The target is DivK, a polar-differentiation response regulator from bacteria; the sequence used may be a single domain of it.

Target sequence: MAMPARILLVEHNPYNLELLSTLLEKEGYLTLGVTTLEAFDQALANAPIIHLALVDIDGFDRGIWLRCEALHARGIPLLVIAPGTSLAGRGESYRYGARGVLIKPLVTREVVTAIASLLEGSA

Starting binder, a nanobody (VHH) numbered sequentially along its chain: QVQLVESGGGSVQAGGSLRLSCAASGNTRSLFTMGWFRQGPGKEREGVASIAIIGGTTYYTDSVKGRFTISQDNAKNTIYLQMNSLKPEDTAMYFCAGSRILLLNGVRERDFAYWGRGTQVTVSS

Backbone model:
Amino acid sequence: MAMPARILLVEHNPYNLELLSTLLEKEGYLTLGVTTLEAFDQALANAPIIHLALVDIDGFDRGIWLRCEALHARGIPLLVIAPGTSLAGRGESYRYGARGVLIKPLVTREVVTAIASLLEGSA
Amino acid sequence: QVQLVESGGGSVQAGGSLRLSCAASGNTRSLFTMGWFRQGPGKEREGVASIAIIGGTTYYTDSVKGRFTISQDNAKNTIYLQMNSLKPEDTAMYFCAGSRILLLNGVRERDFAYWGRGTQVTVSS
Repeated sequence: MAMPARILLVEHNPYNLELLSTLLEKEGYLTLGVTTLEAFDQALANAPIIHLALVDIDGFDRGIWLRCEALHARGIPLLVIAPGTSLAGRGESYRYGARGVLIKPLVTREVVTAIASLLEGSA
Repeated sequence: QVQLVESGGGSVQAGGSLRLSCAASGNTRSLFTMGWFRQGPGKEREGVASIAIIGGTTYYTDSVKGRFTISQDNAKNTIYLQMNSLKPEDTAMYFCAGSRILLLNGVRERDFAYWGRGTQVTVSS
């Protein structure tokens, strides 16, 4: 029986994190949520295998990008969520190794499709 | 669905000790932080201690530091609260709480999605 993929969710707003967790768990994924850069670091150091990271950059300082680099160095696919008005966020996402960028507001189907596509490409 | 069941509450004289247990069941793969909250008579519920299930980072509210110890047995999906040097002001209903979020200082109610029914601790002078 295949093991479900684990998605790291980085989102500063706990309410939004709960919504994303619920969505992805309904799709059959395991999730691990963090709301701070310190918890992000502890997840990278101590968590079970993480197959993909979904990182909402909104609400974090520029230290988020150092953590995105750490994901890339570990070979973990990175999908960035960015505000709709942020051209700089899109450019920096790919500079720091993002494999895709989702622009707010999020559409459920886009999120699920993007994650499935990146997990397929990584297998 | 995660269920949390507390045990170990009771009555004790000031200076005494109690150990609370909280067993988690159901989809425990979703739990990354567990902790204890308490609500004293006429007071709002407050965080007491938390433990990050991965990494083991613990956090304590100031009023219990040095007296209370939170710990975990991951094989049993259980956390414990060892309460020493108990004082009358520790009298409260103690609740186990769980979160899908990895929290290094989990003391805010809004960060916890799963709650037990509580176990009463009464400390007499």

Structures and binding effects alike are computed here, not measured, so experiments could tell a different story.

## Step 1: position 103

What happened to predicted binding with the replacement of L to R at position 103, in CDR3, was that it went up. The parent sequence here was the starting nanobody, whose L103 only grazed the target's T35. R103 made a similarly light contact with the target's P14 and T35. Nearby, the binder's I54 came to rest on the target's L32, while R100 and L102 each gave up a little packing. These shifts are too small to explain the gain fully. One inference is that a charged side chain suits this largely unburied spot better than a greasy one. R103 was carried forward.

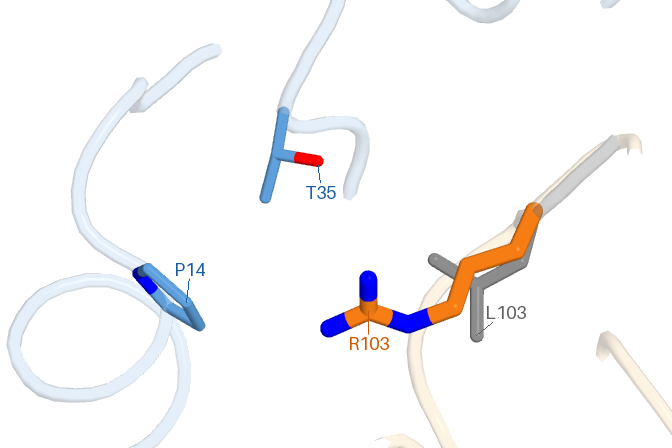
Close-up of L to R at position 103, with the old side chain in gray, the new one in orange and target residues P14 and T35 in blue. Dashes in these pictures mark polar contacts in a single prediction; the text follows the consensus of the predictions, so the two can differ.

## Step 2: position 57

After the replacement of T to S at position 57, in CDR2, the predicted affinity for the target was lower. T57 hydrogen-bonded to the target's Q42, on the helix that faces CDR2, and S57 kept that bond. The listed contacts therefore do not account for the drop. The two side chains differ by one methyl group, so the loss may reflect that missing bit of nonpolar bulk, though this is only an inference. T57 stayed.

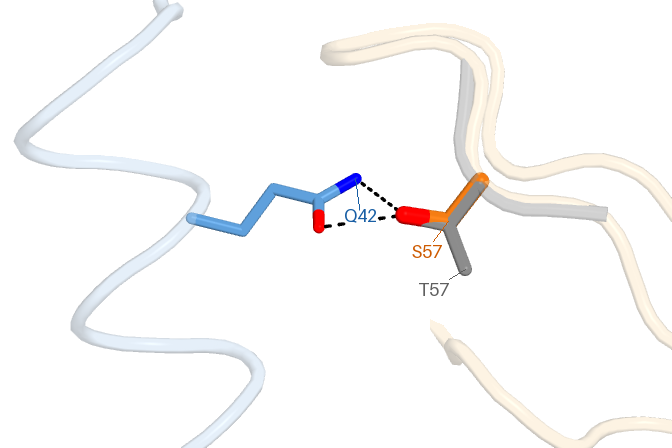
Close-up of T to S at position 57, with target residue Q42.

## Step 3: positions 29, 32 and 103

Predicted binding by the variant with R to F at position 29, F to Y at position 32 and R to G at position 103 trailed that of the parent sequence by a wide margin. In the parent, two CDR1 residues lay against a strand of the target: R29 against L30, and F32 against T31 and L32. R103 touched P14 and T35 lightly. With all three replaced, the model no longer settled on a dependable placement for the binder, so there are no new contacts worth reading. The replacements came together, and nothing here says which of them did the damage. The parent sequence was kept.

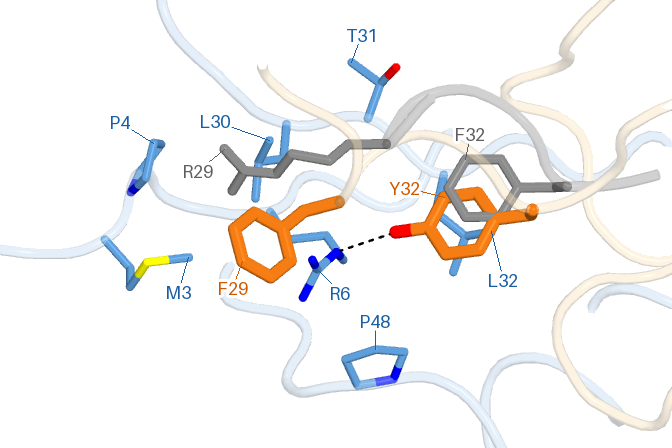
Close-up of R to F at position 29 and F to Y at position 32, with target residues L30, T31 and L32 among those drawn.

## Step 4: positions 30, 32 and 101

The binder bearing S to Y at position 30, F to L at position 32 and I to L at position 101 was predicted to stick to the target much worse than the parent sequence. S30, in CDR1, had made only slight contact with the target's E25. F32 lay on T31 and L32, and I101, in CDR3, was packed against P14, L17 and T35. None of these contacts could be placed reliably in the variant. Losing the aromatic ring at position 32 may have contributed, since leucine cannot offer the same flat surface, but the three changes cannot be separated. None was kept.

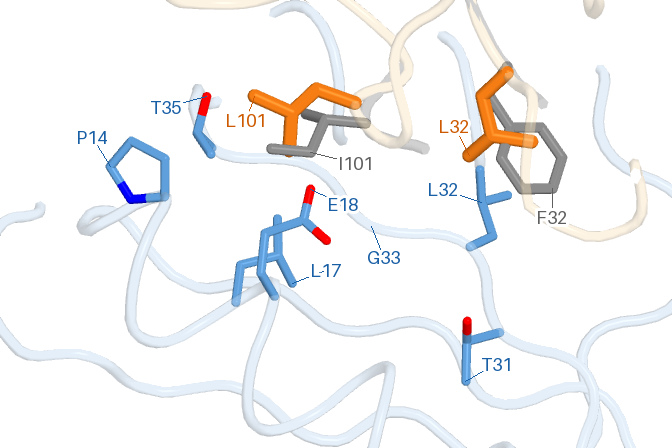
Close-up of F to L at position 32 and I to L at position 101, the variant laid onto the earlier design's pose, with target residues P14, L17, L32 and T35 among those drawn.

## Step 5: positions 32, 101 and 103

What happened to predicted binding with F to W at position 32, I to W at position 101 and R to S at position 103 was that it went down. This variant did hold a readable pose. W32 lay against the target's R6, L32 and P48, and its side chain hydrogen-bonded to the backbone of T31. W101 kept P14 and L17, added E18 and lost T35, while S103 had no lasting contact. L102 picked up A39 and Q42, but I54 came away from L32. New contacts at two bulky residues did not make a better binder overall. One inference is that the extra size pushed neighboring residues out of their preferred positions. The parent sequence stood.

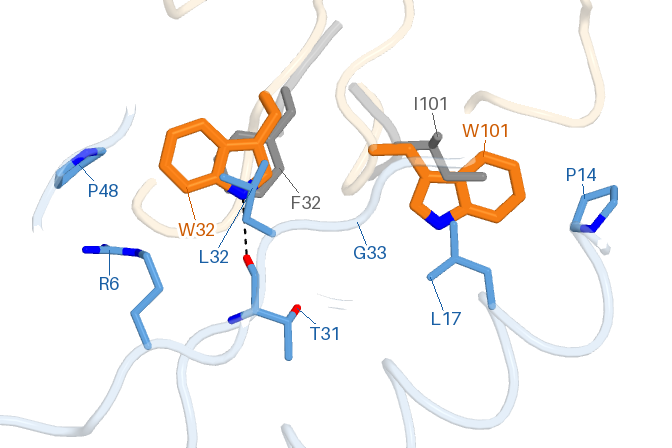
Close-up of F to W at position 32 and I to W at position 101, with target residues P14, L17, T31, L32 and P48 among those drawn.

## Step 6: positions 54, 55 and 101

After the replacements of I to V at position 54, G to P at position 55 and I to E at position 101, the predicted affinity for the target was much lower. The parent's I54, in CDR2, packed against L32, N46 and A47, and its backbone hydrogen-bonded to Q42. G55 beside it brushed Q42 and N46, and I101 sat on P14, L17 and T35. No trustworthy arrangement replaced these contacts. A likely contributor is E101, which would bring a negative charge to a spot where isoleucine had been resting on nonpolar residues. The trio still has to be judged as a whole, and it was dropped.

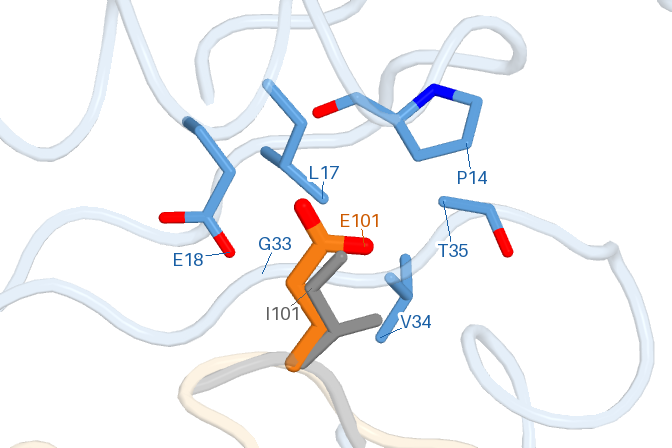
Close-up of I to E at position 101, the variant laid onto the earlier design's pose, with target residues P14, L17, E18 and T35 among those drawn.

## Step 7: position 30

Predicted binding by the variant with S to P at position 30 trailed that of the parent sequence by a wide margin. This was a single replacement, so the effect belongs to it alone. S30 touched the target's E25 only lightly, and losing so slight a contact hardly explains so large a fall. The more probable reason is proline's rigidity, which could alter the shape of CDR1 and disturb the residues around it. With P30 in place, the binder's position on the target could not be modelled with confidence. S30 stayed.

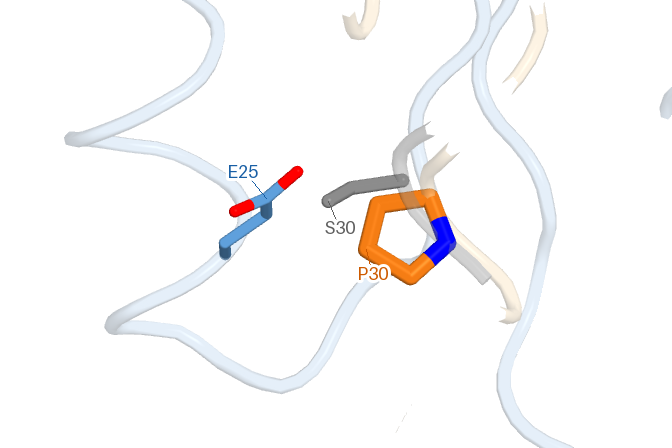
Close-up of S to P at position 30, with target residue E25.

## Step 8: positions 29, 32 and 109

The binder bearing R to W at position 29, F to H at position 32 and E to P at position 109 was predicted to stick to the target better than the parent sequence. W29 packed against the target's L30, as R29 had. H32 kept its place on L32 but let go of T31. Position 109, in CDR3, had no lasting contact with the target before or after. Elsewhere, I101 now also reached E18. Tryptophan's broad nonpolar surface is a natural partner for a leucine, which may have helped, but the three replacements were never tested apart. All three were carried forward with R103.

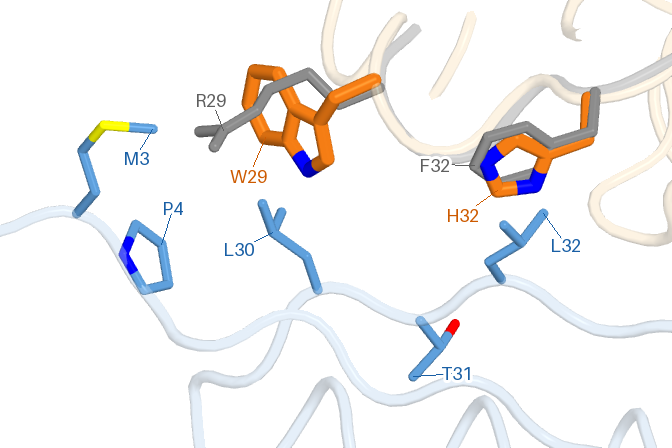
Close-up of R to W at position 29 and F to H at position 32, with target residues L30, T31 and L32 among those drawn.

## Step 9: positions 55, 57 and 103

What happened to predicted binding with G to L at position 55, T to R at position 57 and R to L at position 103 was that it went down sharply. Some of the new contacts look attractive: L55 packed against the target's N46, and R57 formed a salt bridge with E38. However, R57 no longer bonded to Q42, and I54 lost both its backbone hydrogen bond to Q42 and its packing on N46. L103 merely skimmed T35. The bulkier side chains in CDR2 may have cost I54 its footing, a price the new salt bridge did not repay. The parent sequence was kept.

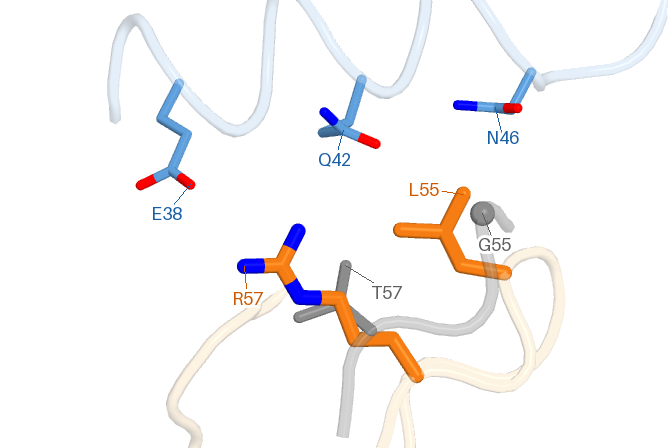
Close-up of G to L at position 55 and T to R at position 57, with target residues E38, Q42 and N46.

## Step 10: position 100

After the replacement of R to S at position 100, in CDR3, the predicted affinity for the target was much lower. R100 formed salt bridges with the target's E18 and E25 and hydrogen-bonded to T22, all on one helix. Serine is uncharged and much shorter, so it cannot form those salt bridges, and their loss is the likely cause. The variant had no reliable pose on the target. Because nothing else changed, this step ties the loss directly to position 100. R100 stayed.

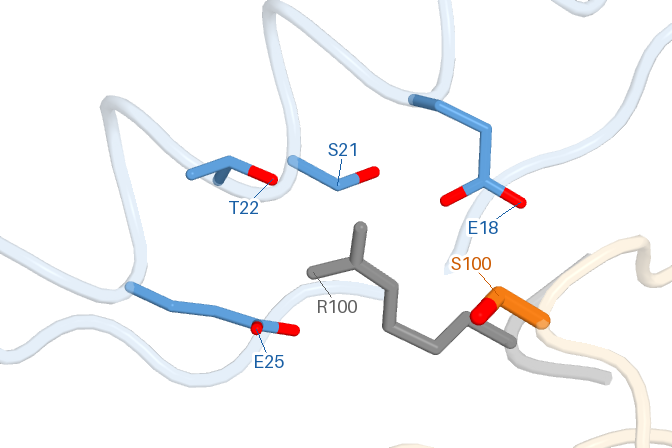
Close-up of R to S at position 100, the variant laid onto the earlier design's pose, with target residues E18, S21, T22 and E25.

## Step 11: position 55

Predicted binding by the variant with G to D at position 55 trailed that of the parent sequence by a wide margin. G55 only skimmed the target's Q42 and N46, so there was little contact to lose. Aspartate, though, puts a charged side chain where glycine has none, and this close to the target it may simply be in the way. That is an inference, because the modelled pose was too uncertain to show what D55 does. G55 stayed.

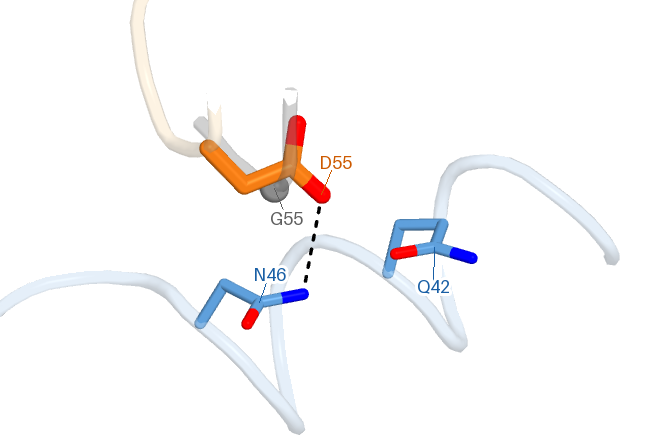
Close-up of G to D at position 55, with target residues Q42 and N46.

## Step 12: positions 100, 101 and 102

The binder bearing R to S at position 100, I to V at position 101 and L to V at position 102 was predicted to stick to the target much worse than the parent sequence. R100 held E18, E25 and T22, and I101 packed on P14, L17, E18 and T35. L102 lay on L32, V34 and A43, with a backbone-to-backbone hydrogen bond to G33. None of this survived in a dependable form. The change to S100 had already been costly by itself, which may be explanation enough. What the two valines added, for good or ill, cannot be told. All three were dropped.

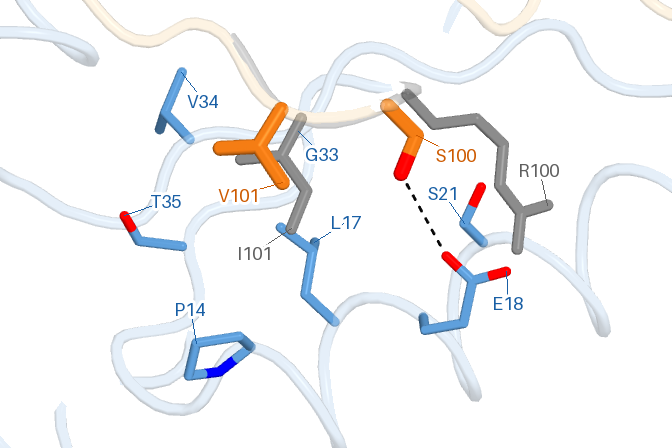
Close-up of R to S at position 100 and I to V at position 101, with target residues P14, L17, E18 and T35 among those drawn.

## Step 13: positions 55, 57 and 104

What happened to predicted binding with G to S at position 55, T to V at position 57 and L to E at position 104 was that it went down sharply. L104, in CDR3, had packed against the target's E38, A39 and Q42, while T57 hydrogen-bonded to Q42. The variant gave no credible view of what replaced them. E104 would bring a negative charge close to the target's own E38, and repulsion there is a reasonable suspicion, though the replacements came as a set. The parent sequence stood.

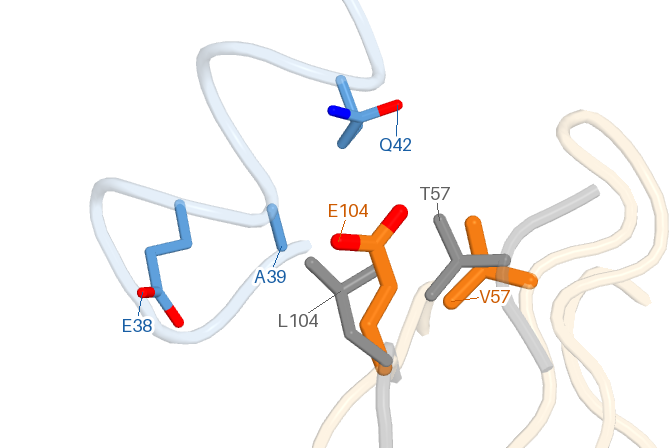
Close-up of T to V at position 57 and L to E at position 104, with target residues E38, A39 and Q42.

## Step 14: positions 27, 108 and 113

After the replacements of N to K at position 27, R to S at position 108 and A to S at position 113, the predicted affinity for the target was higher. Position 27 is in CDR1 and the other two are in CDR3. None of the original residues had a lasting contact with the target, and of the new ones only S113 came near it, lightly touching E18. The contacts do not explain the improvement, and the three replacements cannot be told apart. All were carried forward, joining W29, H32, R103 and P109.

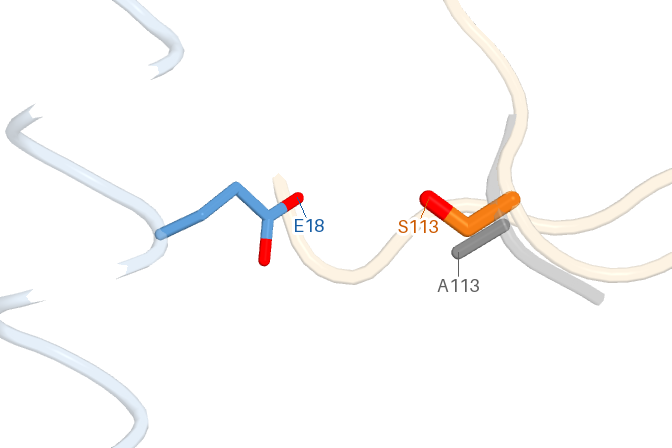
Close-up of A to S at position 113, with target residue E18.

## Step 15: positions 56, 100 and 101

Predicted binding by the variant with G to R at position 56, R to E at position 100 and I to V at position 101 trailed that of the parent sequence by a wide margin. R100 in the parent paired with E18 and E25, and its side chain also hydrogen-bonded to T22 and to the backbone of E18. E100 reverses the charge, so attraction to those two glutamates would become repulsion. That probably weighed heavily, although G56, which had grazed Q42, and I101 changed too. No firm pose emerged, and the parent sequence was kept.

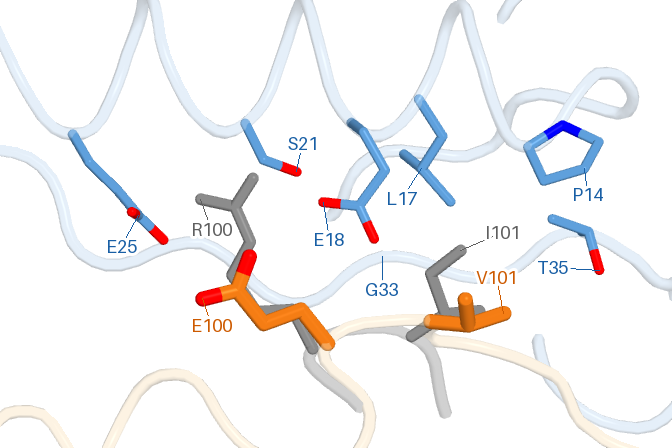
Close-up of R to E at position 100 and I to V at position 101, the variant laid onto the earlier design's pose, with target residues P14, L17, E18 and E25 among those drawn.

## Step 16: positions 100, 101 and 102

The binder bearing R to G at position 100, I to V at position 101 and L to H at position 102 was predicted to stick to the target much worse than the parent sequence. Glycine has no side chain with which to replace R100's salt bridges to E18 and E25, and that is the likeliest source of trouble. H102 also put a more polar group where L102 had lain on L32, V34 and A43. The separate shares are unknown, and the variant could not be placed reliably. None was kept.

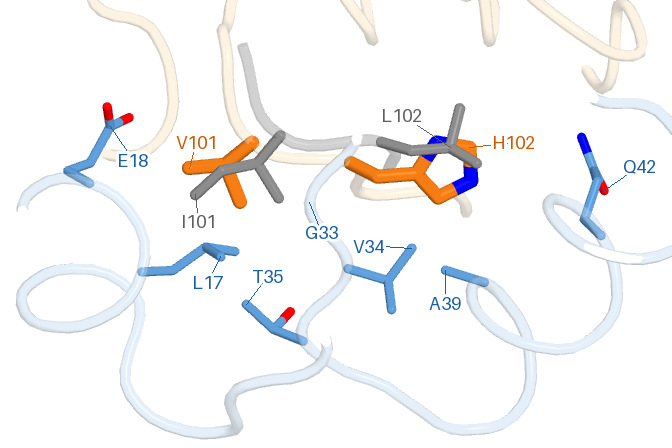
Close-up of I to V at position 101 and L to H at position 102, the variant laid onto the earlier design's pose, with target residues L17, E18, G33 and V34 among those drawn.

## Step 17: positions 29, 32 and 55

What happened to predicted binding with W to F at position 29, H to P at position 32 and G to L at position 55 was that it went down sharply. W29 had packed on the target's L30 and H32 on L32, while G55 only brushed Q42 and N46. P32 removes the aromatic ring that had faced L32, which may have hurt, but the other two changes could matter just as much. No stable set of contacts could be read from the model. The parent sequence stood.

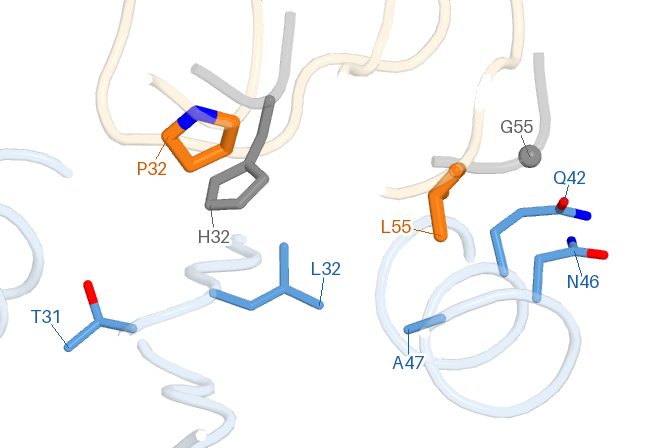
Close-up of H to P at position 32 and G to L at position 55, with target residues L32, Q42 and N46 among those drawn.

## Step 18: positions 100, 102 and 104

After the replacements of R to K at position 100, L to N at position 102 and L to I at position 104, the predicted affinity for the target was much lower. K100 keeps the positive charge, so charge alone did not rescue the set. N102 would set a polar side chain against L32 and V34, a poor match that may have contributed. L104, which had rested on E38, A39 and Q42, changed as well, and the model offered no confident placement to separate the three. All were dropped.

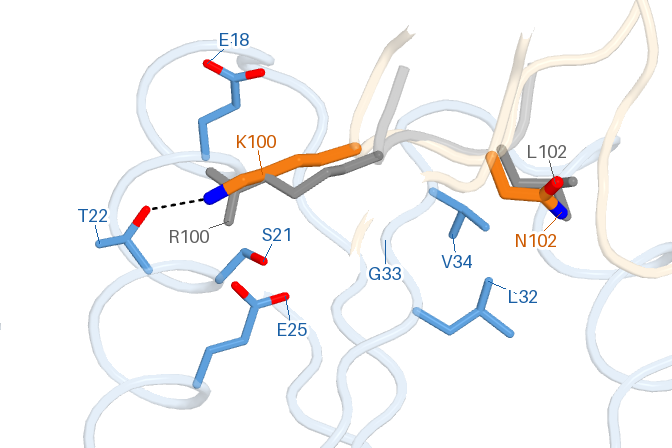
Close-up of R to K at position 100 and L to N at position 102, with target residues E18, E25, L32 and V34 among those drawn.

## The best design

The overall best was the variant from step 14, with K27, W29, H32, R103, S108, P109 and S113 in place of the starting residues. Its predicted binding was far better than that of the starting nanobody, and its modelled interface was confident.

Final sequence: QVQLVESGGGSVQAGGSLRLSCAASGKTWSLHTMGWFRQGPGKEREGVASIAIIGGTTYYTDSVKGRFTISQDNAKNTIYLQMNSLKPEDTAMYFCAGSRILRLNGVSPRDFSYWGRGTQVTVSS

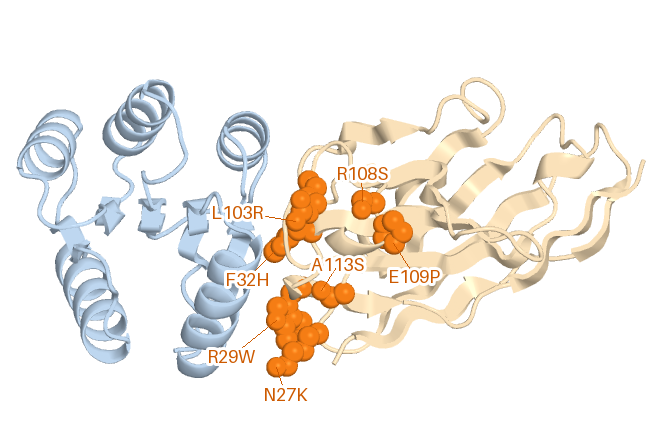
The whole final complex, with the target in pale blue, the binder in pale orange and the side chains that differ from the start shown as orange spheres.

## What this target wants from a binder

The predictions favor a CDR3 that places an arginine at position 100, against the target's E18, T22 and E25. Serine there was costly by itself, and glutamate, glycine and lysine all appeared in sets that did much worse. Beside it, the favored residues are nonpolar: I101 on P14 and L17, L102 on L32, V34 and A43, and L104 on A39 and its neighbors. Every replacement tried at these three positions was in a losing set, but none was tested alone, so their individual importance remains an inference.

In CDR2, the predictions favor T57, which bonds to Q42; even serine, which kept the bond, did worse. They also favor leaving G55 without a side chain. Aspartate there was harmful alone, and proline, leucine and serine all came in losing sets. I54 is best left to hold Q42 and pack on L32, N46 and A47, though it was replaced only once, in company.

In CDR1, W29 on L30 and H32 on L32 belong to the best design, but their separate contributions are unknown. S30 should not become proline. At the edge of the interface, arginine at position 103 helped by itself, and the changes at positions 27, 108, 109 and 113 came in sets that improved predicted binding without strong contacts of their own.

What to avoid, on these predictions, is losing the positive charge that faces E18 and E25, adding side chains at G55, or stiffening CDR1 with proline at position 30. Placing acidic groups at positions 100, 101 or 104 also looks unwise, though those were tried only alongside other changes.